# Shaping a nanobody against a DUF6894 protein

The target is a DUF6894 domain-containing protein from Lichenibacterium, possibly just one domain of it. Its binding site combines a helix bearing both hydrophobic and charged side chains with neighbouring strands and loops.

Target sequence: MPRYYFDIYDNENLFQDDYGIELESLYAARDQAIALLPDVARDVLPDGDHHTFKAVVKCRERRVRYVVSLTLDGAWVEPPTYAEGEPAPP

Starting nanobody: EVQLQASGGGFVQPGGSLRLSCAASGYTSSIFMIGWFRQAPGKEREFVSAISMLRSGRTYYADSVKGRFTISRDNSKNTVYLQMNSLRAEDTATYYCAPGLPVLLDLYAKSIDYWGQGTQVTVSS

Residues are numbered sequentially along each chain, without an antibody numbering scheme. All structures and outcomes here are a model's predictions, plausible but untested by experiment.

At the start, the nanobody's CDR3 loop covers the target's Phe6, Ile8, Tyr19, Ile21 and Leu36, while CDR2 gathers around the target's Asp43.

## 1. V103H and S111D

Making the CDR3 changes V103H and S111D leaves predicted binding about level. Val103 touched the target's Asp39; histidine hydrogen-bonds to it and also reaches Ala35. Asp111 forms a salt bridge with the target's Arg3, but gives up serine's backbone hydrogen bond there and its contact with Ile21. Gains and losses may cancel, and neither change is kept.

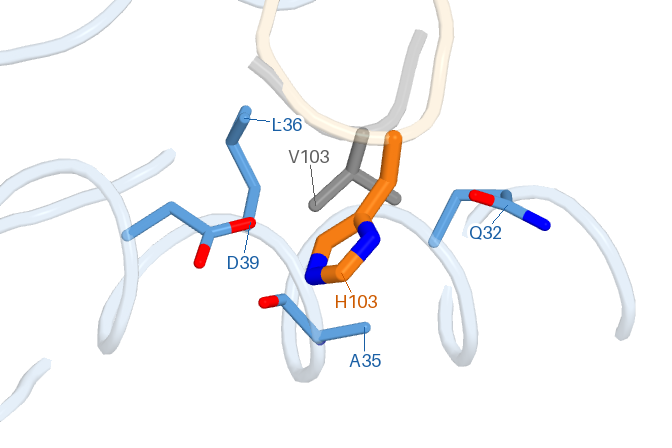
V103H beside the target's Gln32, Ala35, Leu36 and Asp39, with the old side chain gray, the new one orange and target residues blue. In every panel, a dashed line is a polar contact in that particular model; a bond that most other predictions lack is treated as absent in the text.

## 2. S30M, S52N and V103H

With S30M, S52N and V103H, the modelled interaction is essentially unchanged. Met30 in CDR1 reaches the target's Phe15, which serine only grazed. Asn52 in CDR2 and His103 add hydrogen bonds to the target's Asp43 and Asp39, respectively, but the nanobody's Tyr60 loses its bond to Asp43. The starting design stays.

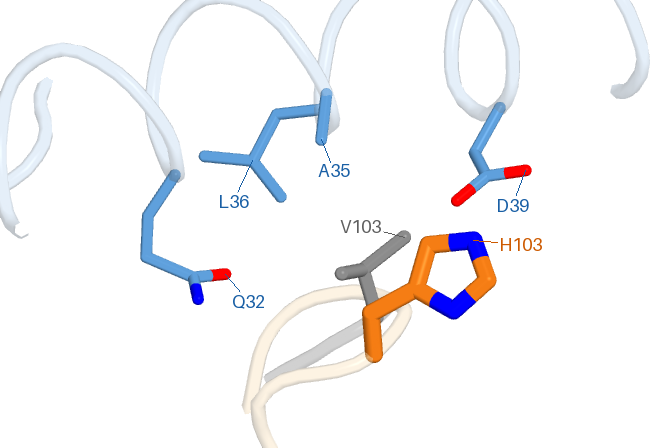
V103H near the target's Gln32, Ala35, Leu36 and Asp39.

## 3. S111D

On its own, S111D is inferior by the score. Serine lay against the target's Ile21 and made a backbone hydrogen bond to Arg3. With aspartate, the model cannot place the nanobody reliably, so there are no new contacts to explain the drop. The change is discarded.

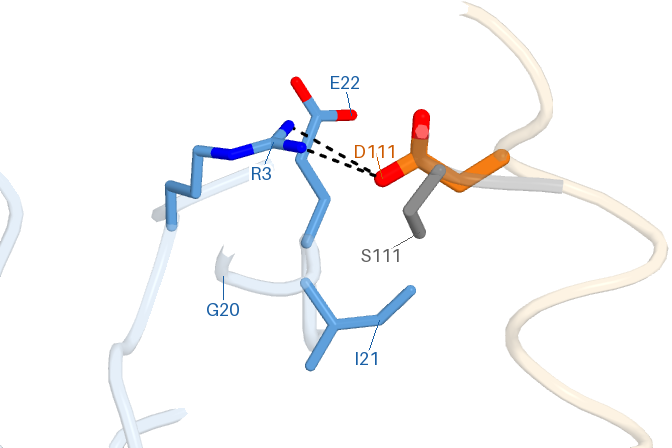
S111D with the target's Arg3, Gly20, Ile21 and Glu22.

## 4. L101T

L101T, in CDR3, is predicted to weaken binding and is dropped. Leucine rested against the target's Ile8 and Leu36. Shorter, more polar threonine probably covers this hydrophobic patch poorly, though the model offers no dependable arrangement to inspect.

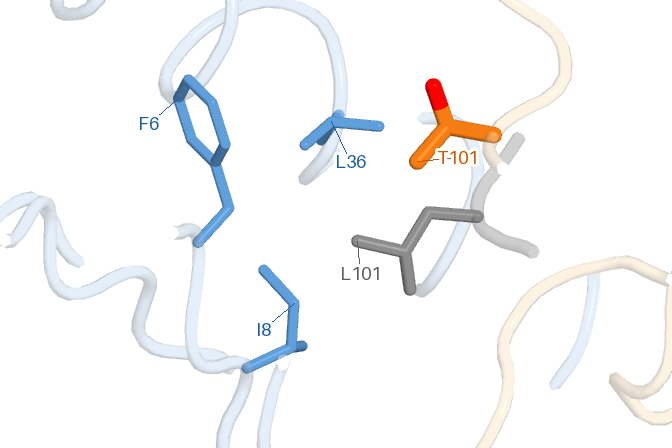
L101T beside the target's Phe6, Ile8 and Leu36.

## 5. S30T and S52N

Pairing S30T with S52N makes the modelled interaction weaker. Ser30 skimmed the target's Leu14 to Gln16, and Ser52 touched its Asp43. The new complex is too uncertain to assign blame, and the starting design remains the best design so far.

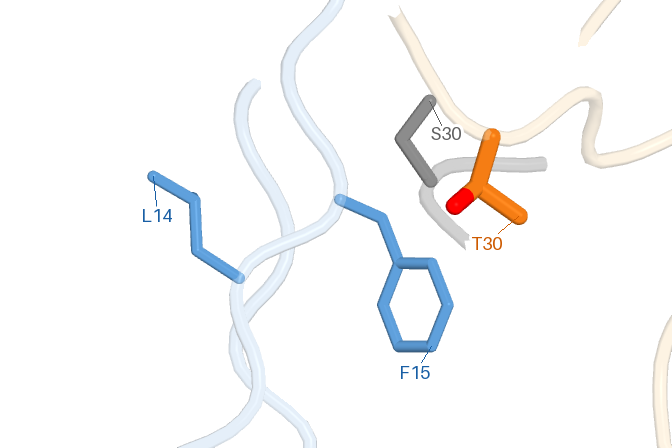
S30T near the target's Leu14 and Phe15.

## 6. S52N, L54Q and V103H

The design carrying S52N, L54Q and V103H is superior by the score. Where valine met only the target's Asp39, His103 also lies against Ala35 and Leu36 and hydrogen-bonds to Gln32. The nanobody's Pro102 and Leu104 gain helix contacts too.

In CDR2, Asn52 draws back from the target's Asp43, while Gln54 keeps leucine's contact with Phe15 but loses Val44. A closer fit along the helix may explain the gain, although no single change is isolated. All three carry forward.

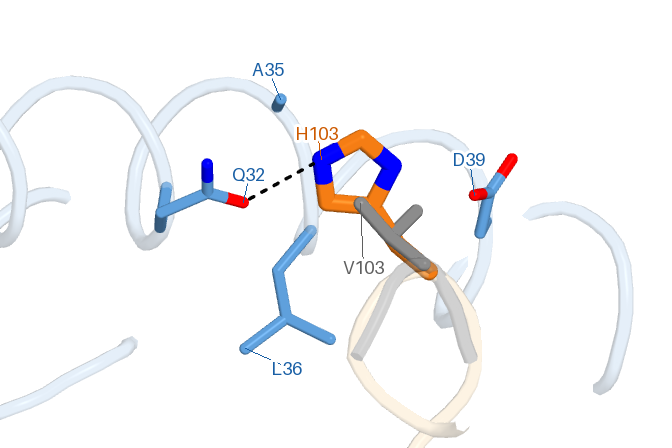
V103H alongside the target's Gln32, Ala35, Leu36 and Asp39.

## 7. Q54R, H103G and L107Y

Together, Q54R, H103G and L107Y weaken predicted binding. Arg54 trades the target's Phe15 for a salt bridge with Asp10, and Gly103 gives up nearly all of histidine's helix contacts. In CDR3, Tyr107 keeps the target's Ile21 but exchanges Gln32 for Leu23. The nanobody's Leu104 also leaves the target's Phe6. Any of these shifts could matter, and the set is rejected.

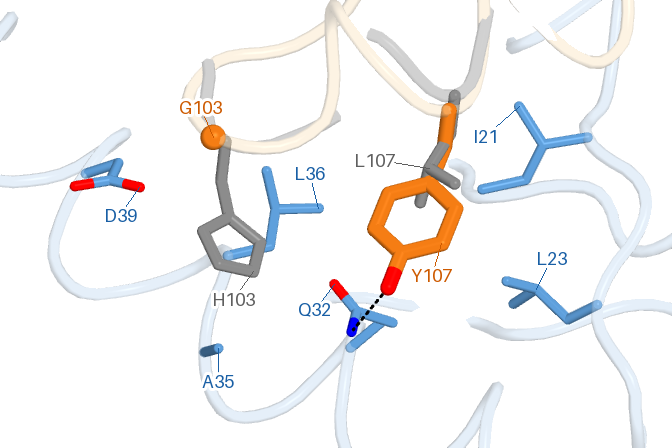
L107Y and H103G with the target's Ile21, Leu23, Gln32, Ala35, Leu36 and Asp39.

## 8. S30M and D113L

The modelled interaction gets stronger with S30M and D113L, making this the best design so far. Like serine, Met30 only brushes the target's Leu14 to Gln16 here. In CDR3, Leu113 replaces aspartate's salt bridge to the target's Arg3 with simple packing. Arginine's long hydrocarbon stem can suit a leucine, but these contacts do not show which change helps.

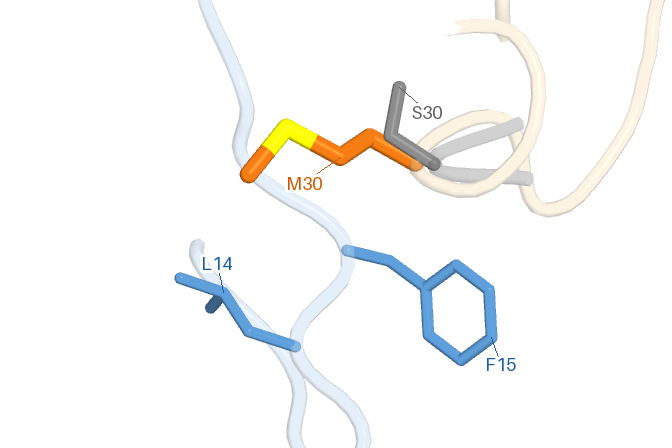
S30M next to the target's Leu14 and Phe15.

## 9. A98S and S111T

A98S with S111T is far inferior by the score. Nanobody position 98, at the base of CDR3, hardly reaches the target's Tyr19 either way. Ser111 touched the target's Ile21 and hydrogen-bonded with Arg3 and the Glu22 backbone, whereas threonine holds none of these firmly. Its extra methyl group may not fit, though A98S could contribute. Both are dropped.

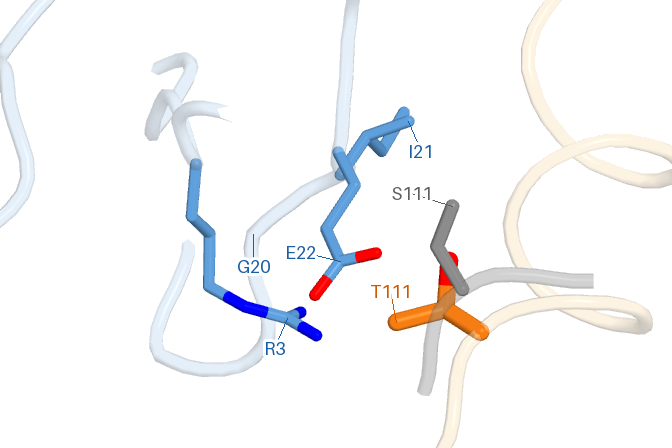
S111T among the target's Arg3, Gly20, Ile21 and Glu22.

## 10. S111D

Applied to the best design so far, S111D is predicted to weaken binding. Aspartate gains a salt bridge with the target's Arg3 and keeps the bond to the Glu22 backbone, but loses Ile21 and sits near Glu22's negative charge. The nanobody's Pro102 and His103 also shed helix contacts. These costs appear to outweigh the bridge, so serine stays.

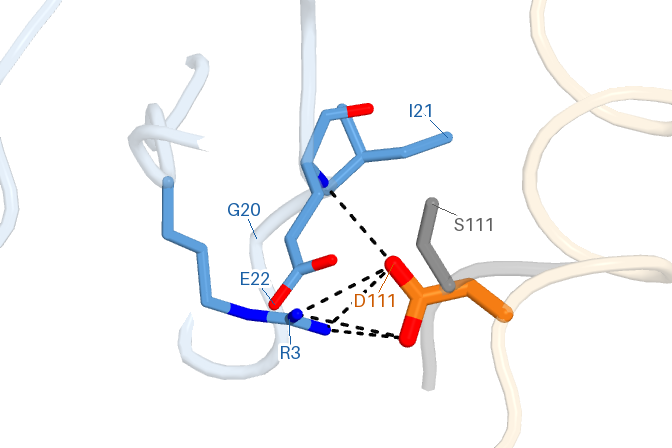
S111D near the target's Arg3, Gly20, Ile21 and Glu22.

## 11. M53L

M53L, in CDR2, strengthens predicted binding and is kept. Neither methionine nor leucine touches the target consistently, but the neighbouring Asn52 now settles against the target's Asp43. The benefit may therefore be indirect, through the shape of the loop.

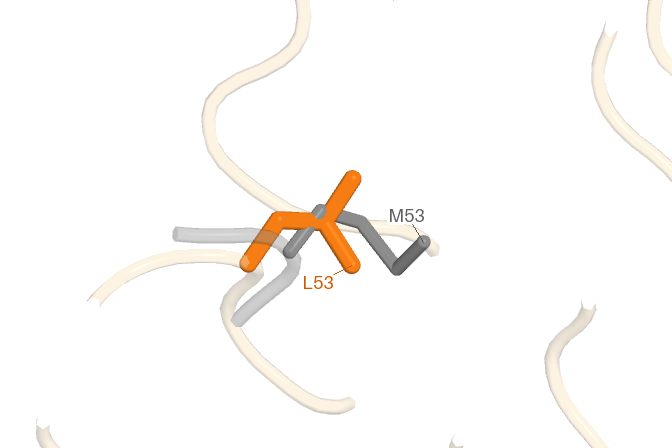
M53L, with no target residue close enough to be drawn.

## 12. M30S, H103V and L113D

Restoring three starting residues with M30S, H103V and L113D makes the modelled interaction much weaker. In the best design so far, Met30 lies against the target's Leu14 and Gln16, with a backbone hydrogen bond to the latter; serine scarcely reaches them. Val103 retains only the target's Asp39, and Asp113 has no stable contact with Arg3. The losses cannot be ranked from this design, and all three reversions are rejected.

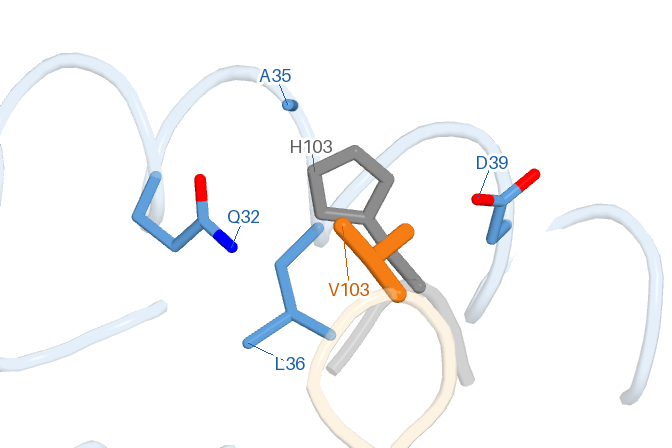
H103V beside the target's Gln32, Ala35, Leu36 and Asp39.

## 13. H103L, L107V and I112F

Combining H103L, L107V and I112F in CDR3 is predicted to weaken binding sharply. Leu103 keeps the target's Ala35 and Asp39 but loses Gln32 and Leu36. Val107 still touches the target's Ile21, while Phe112 lacks isoleucine's contact with Tyr19. The nanobody's Leu104 also slips off Ile21 and Leu36, suggesting that shape matters as well as hydrophobicity. None is kept.

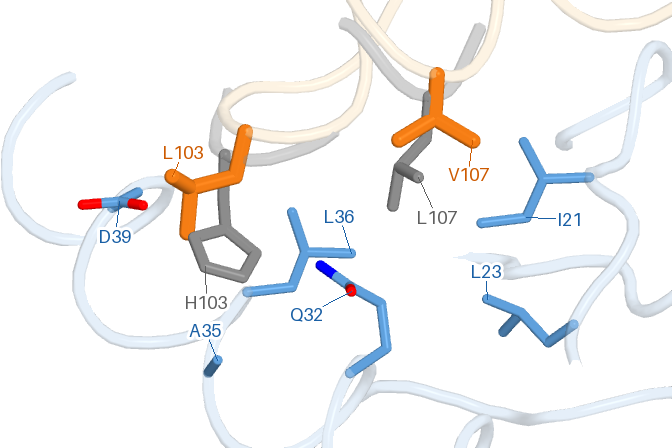
H103L and L107V with the target's Ile21, Leu23, Gln32, Ala35, Leu36 and Asp39.

## 14. H103G

H103G alone comes out about even by the score. Glycine loses the hydrogen bond to the target's Gln32 and most contact with Ala35, Leu36 and Asp39. Histidine stays, but its contacts seem dispensable here, which points toward the accompanying changes as causes of the declines in designs 7, 12 and 13.

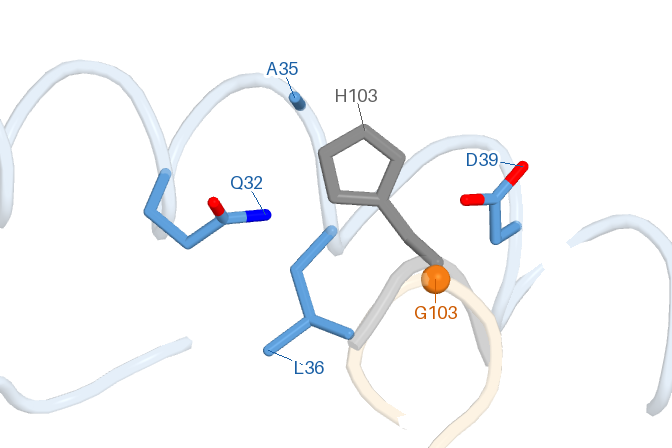
H103G near the target's Gln32, Ala35, Leu36 and Asp39.

## 15. P102I

With P102I in CDR3, the modelled interaction becomes far weaker. Proline nestled against the target's Leu36, Asp39 and Val40, and its ring may also hold the loop in shape. The model finds no trustworthy placement with isoleucine, so that explanation is tentative. Proline is retained.

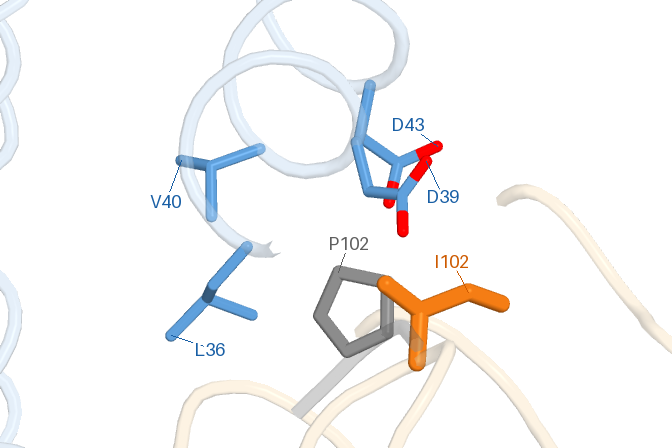
P102I beside the target's Leu36, Asp39, Val40 and Asp43.

## 16. S56T

S56T, in CDR2, is superior by the score and is kept. Threonine preserves serine's hydrogen bond to the backbone of the target's Asp43 and adds packing against that residue, plausibly through its methyl group. The nanobody's Arg55 also gains a bond to the target's Pro46 backbone.

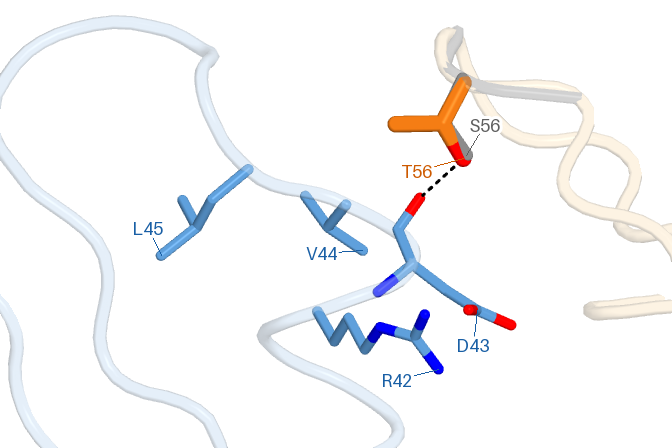
S56T with the target's Arg42, Asp43, Val44 and Leu45.

## What this target wants from a binder

The best design overall carries S30M, S52N, M53L, L54Q, S56T, V103H and D113L. It is far superior to the start by the score, with a confidently predicted interface.

Final nanobody: EVQLQASGGGFVQPGGSLRLSCAASGYTSMIFMIGWFRQAPGKEREFVSAINLQRTGRTYYADSVKGRFTISRDNSKNTVYLQMNSLRAEDTATYYCAPGLPHLLDLYAKSILYWGQGTQVTVSS

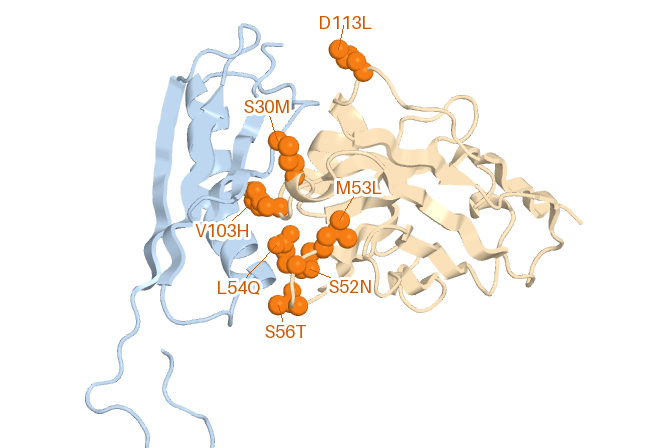
The whole final complex, with the target pale blue, the nanobody pale orange and side chains that differ from the start as orange spheres.

The predictions favor a well-fitted hydrophobic CDR3. Leu101, Pro102 and Leu104 cover the target's Phe6, Ile8, Leu36 and Val40, while Leu107, Tyr108 and Ile112 meet its Ile21 and Tyr19. Small, neutral serine suits nanobody position 111, and position 103 tolerates either histidine or glycine.

Around the target's Asp43, the model favors polar partners: Asn52, Thr56 and Tyr60 for hydrogen bonds, and Arg58 for a salt bridge. Leu53 seems to support them indirectly. The nanobody's Phe32 covers the target's Phe15 and Val40, while Met30 and Leu113, favored as a pair, add contacts at the edges.

The predictions argue against shortening Leu101 to a polar residue, replacing Pro102 with isoleucine, or putting aspartate and probably threonine at 111. They also discourage trading snug packing for a salt bridge, since no design that introduced one improved predicted binding.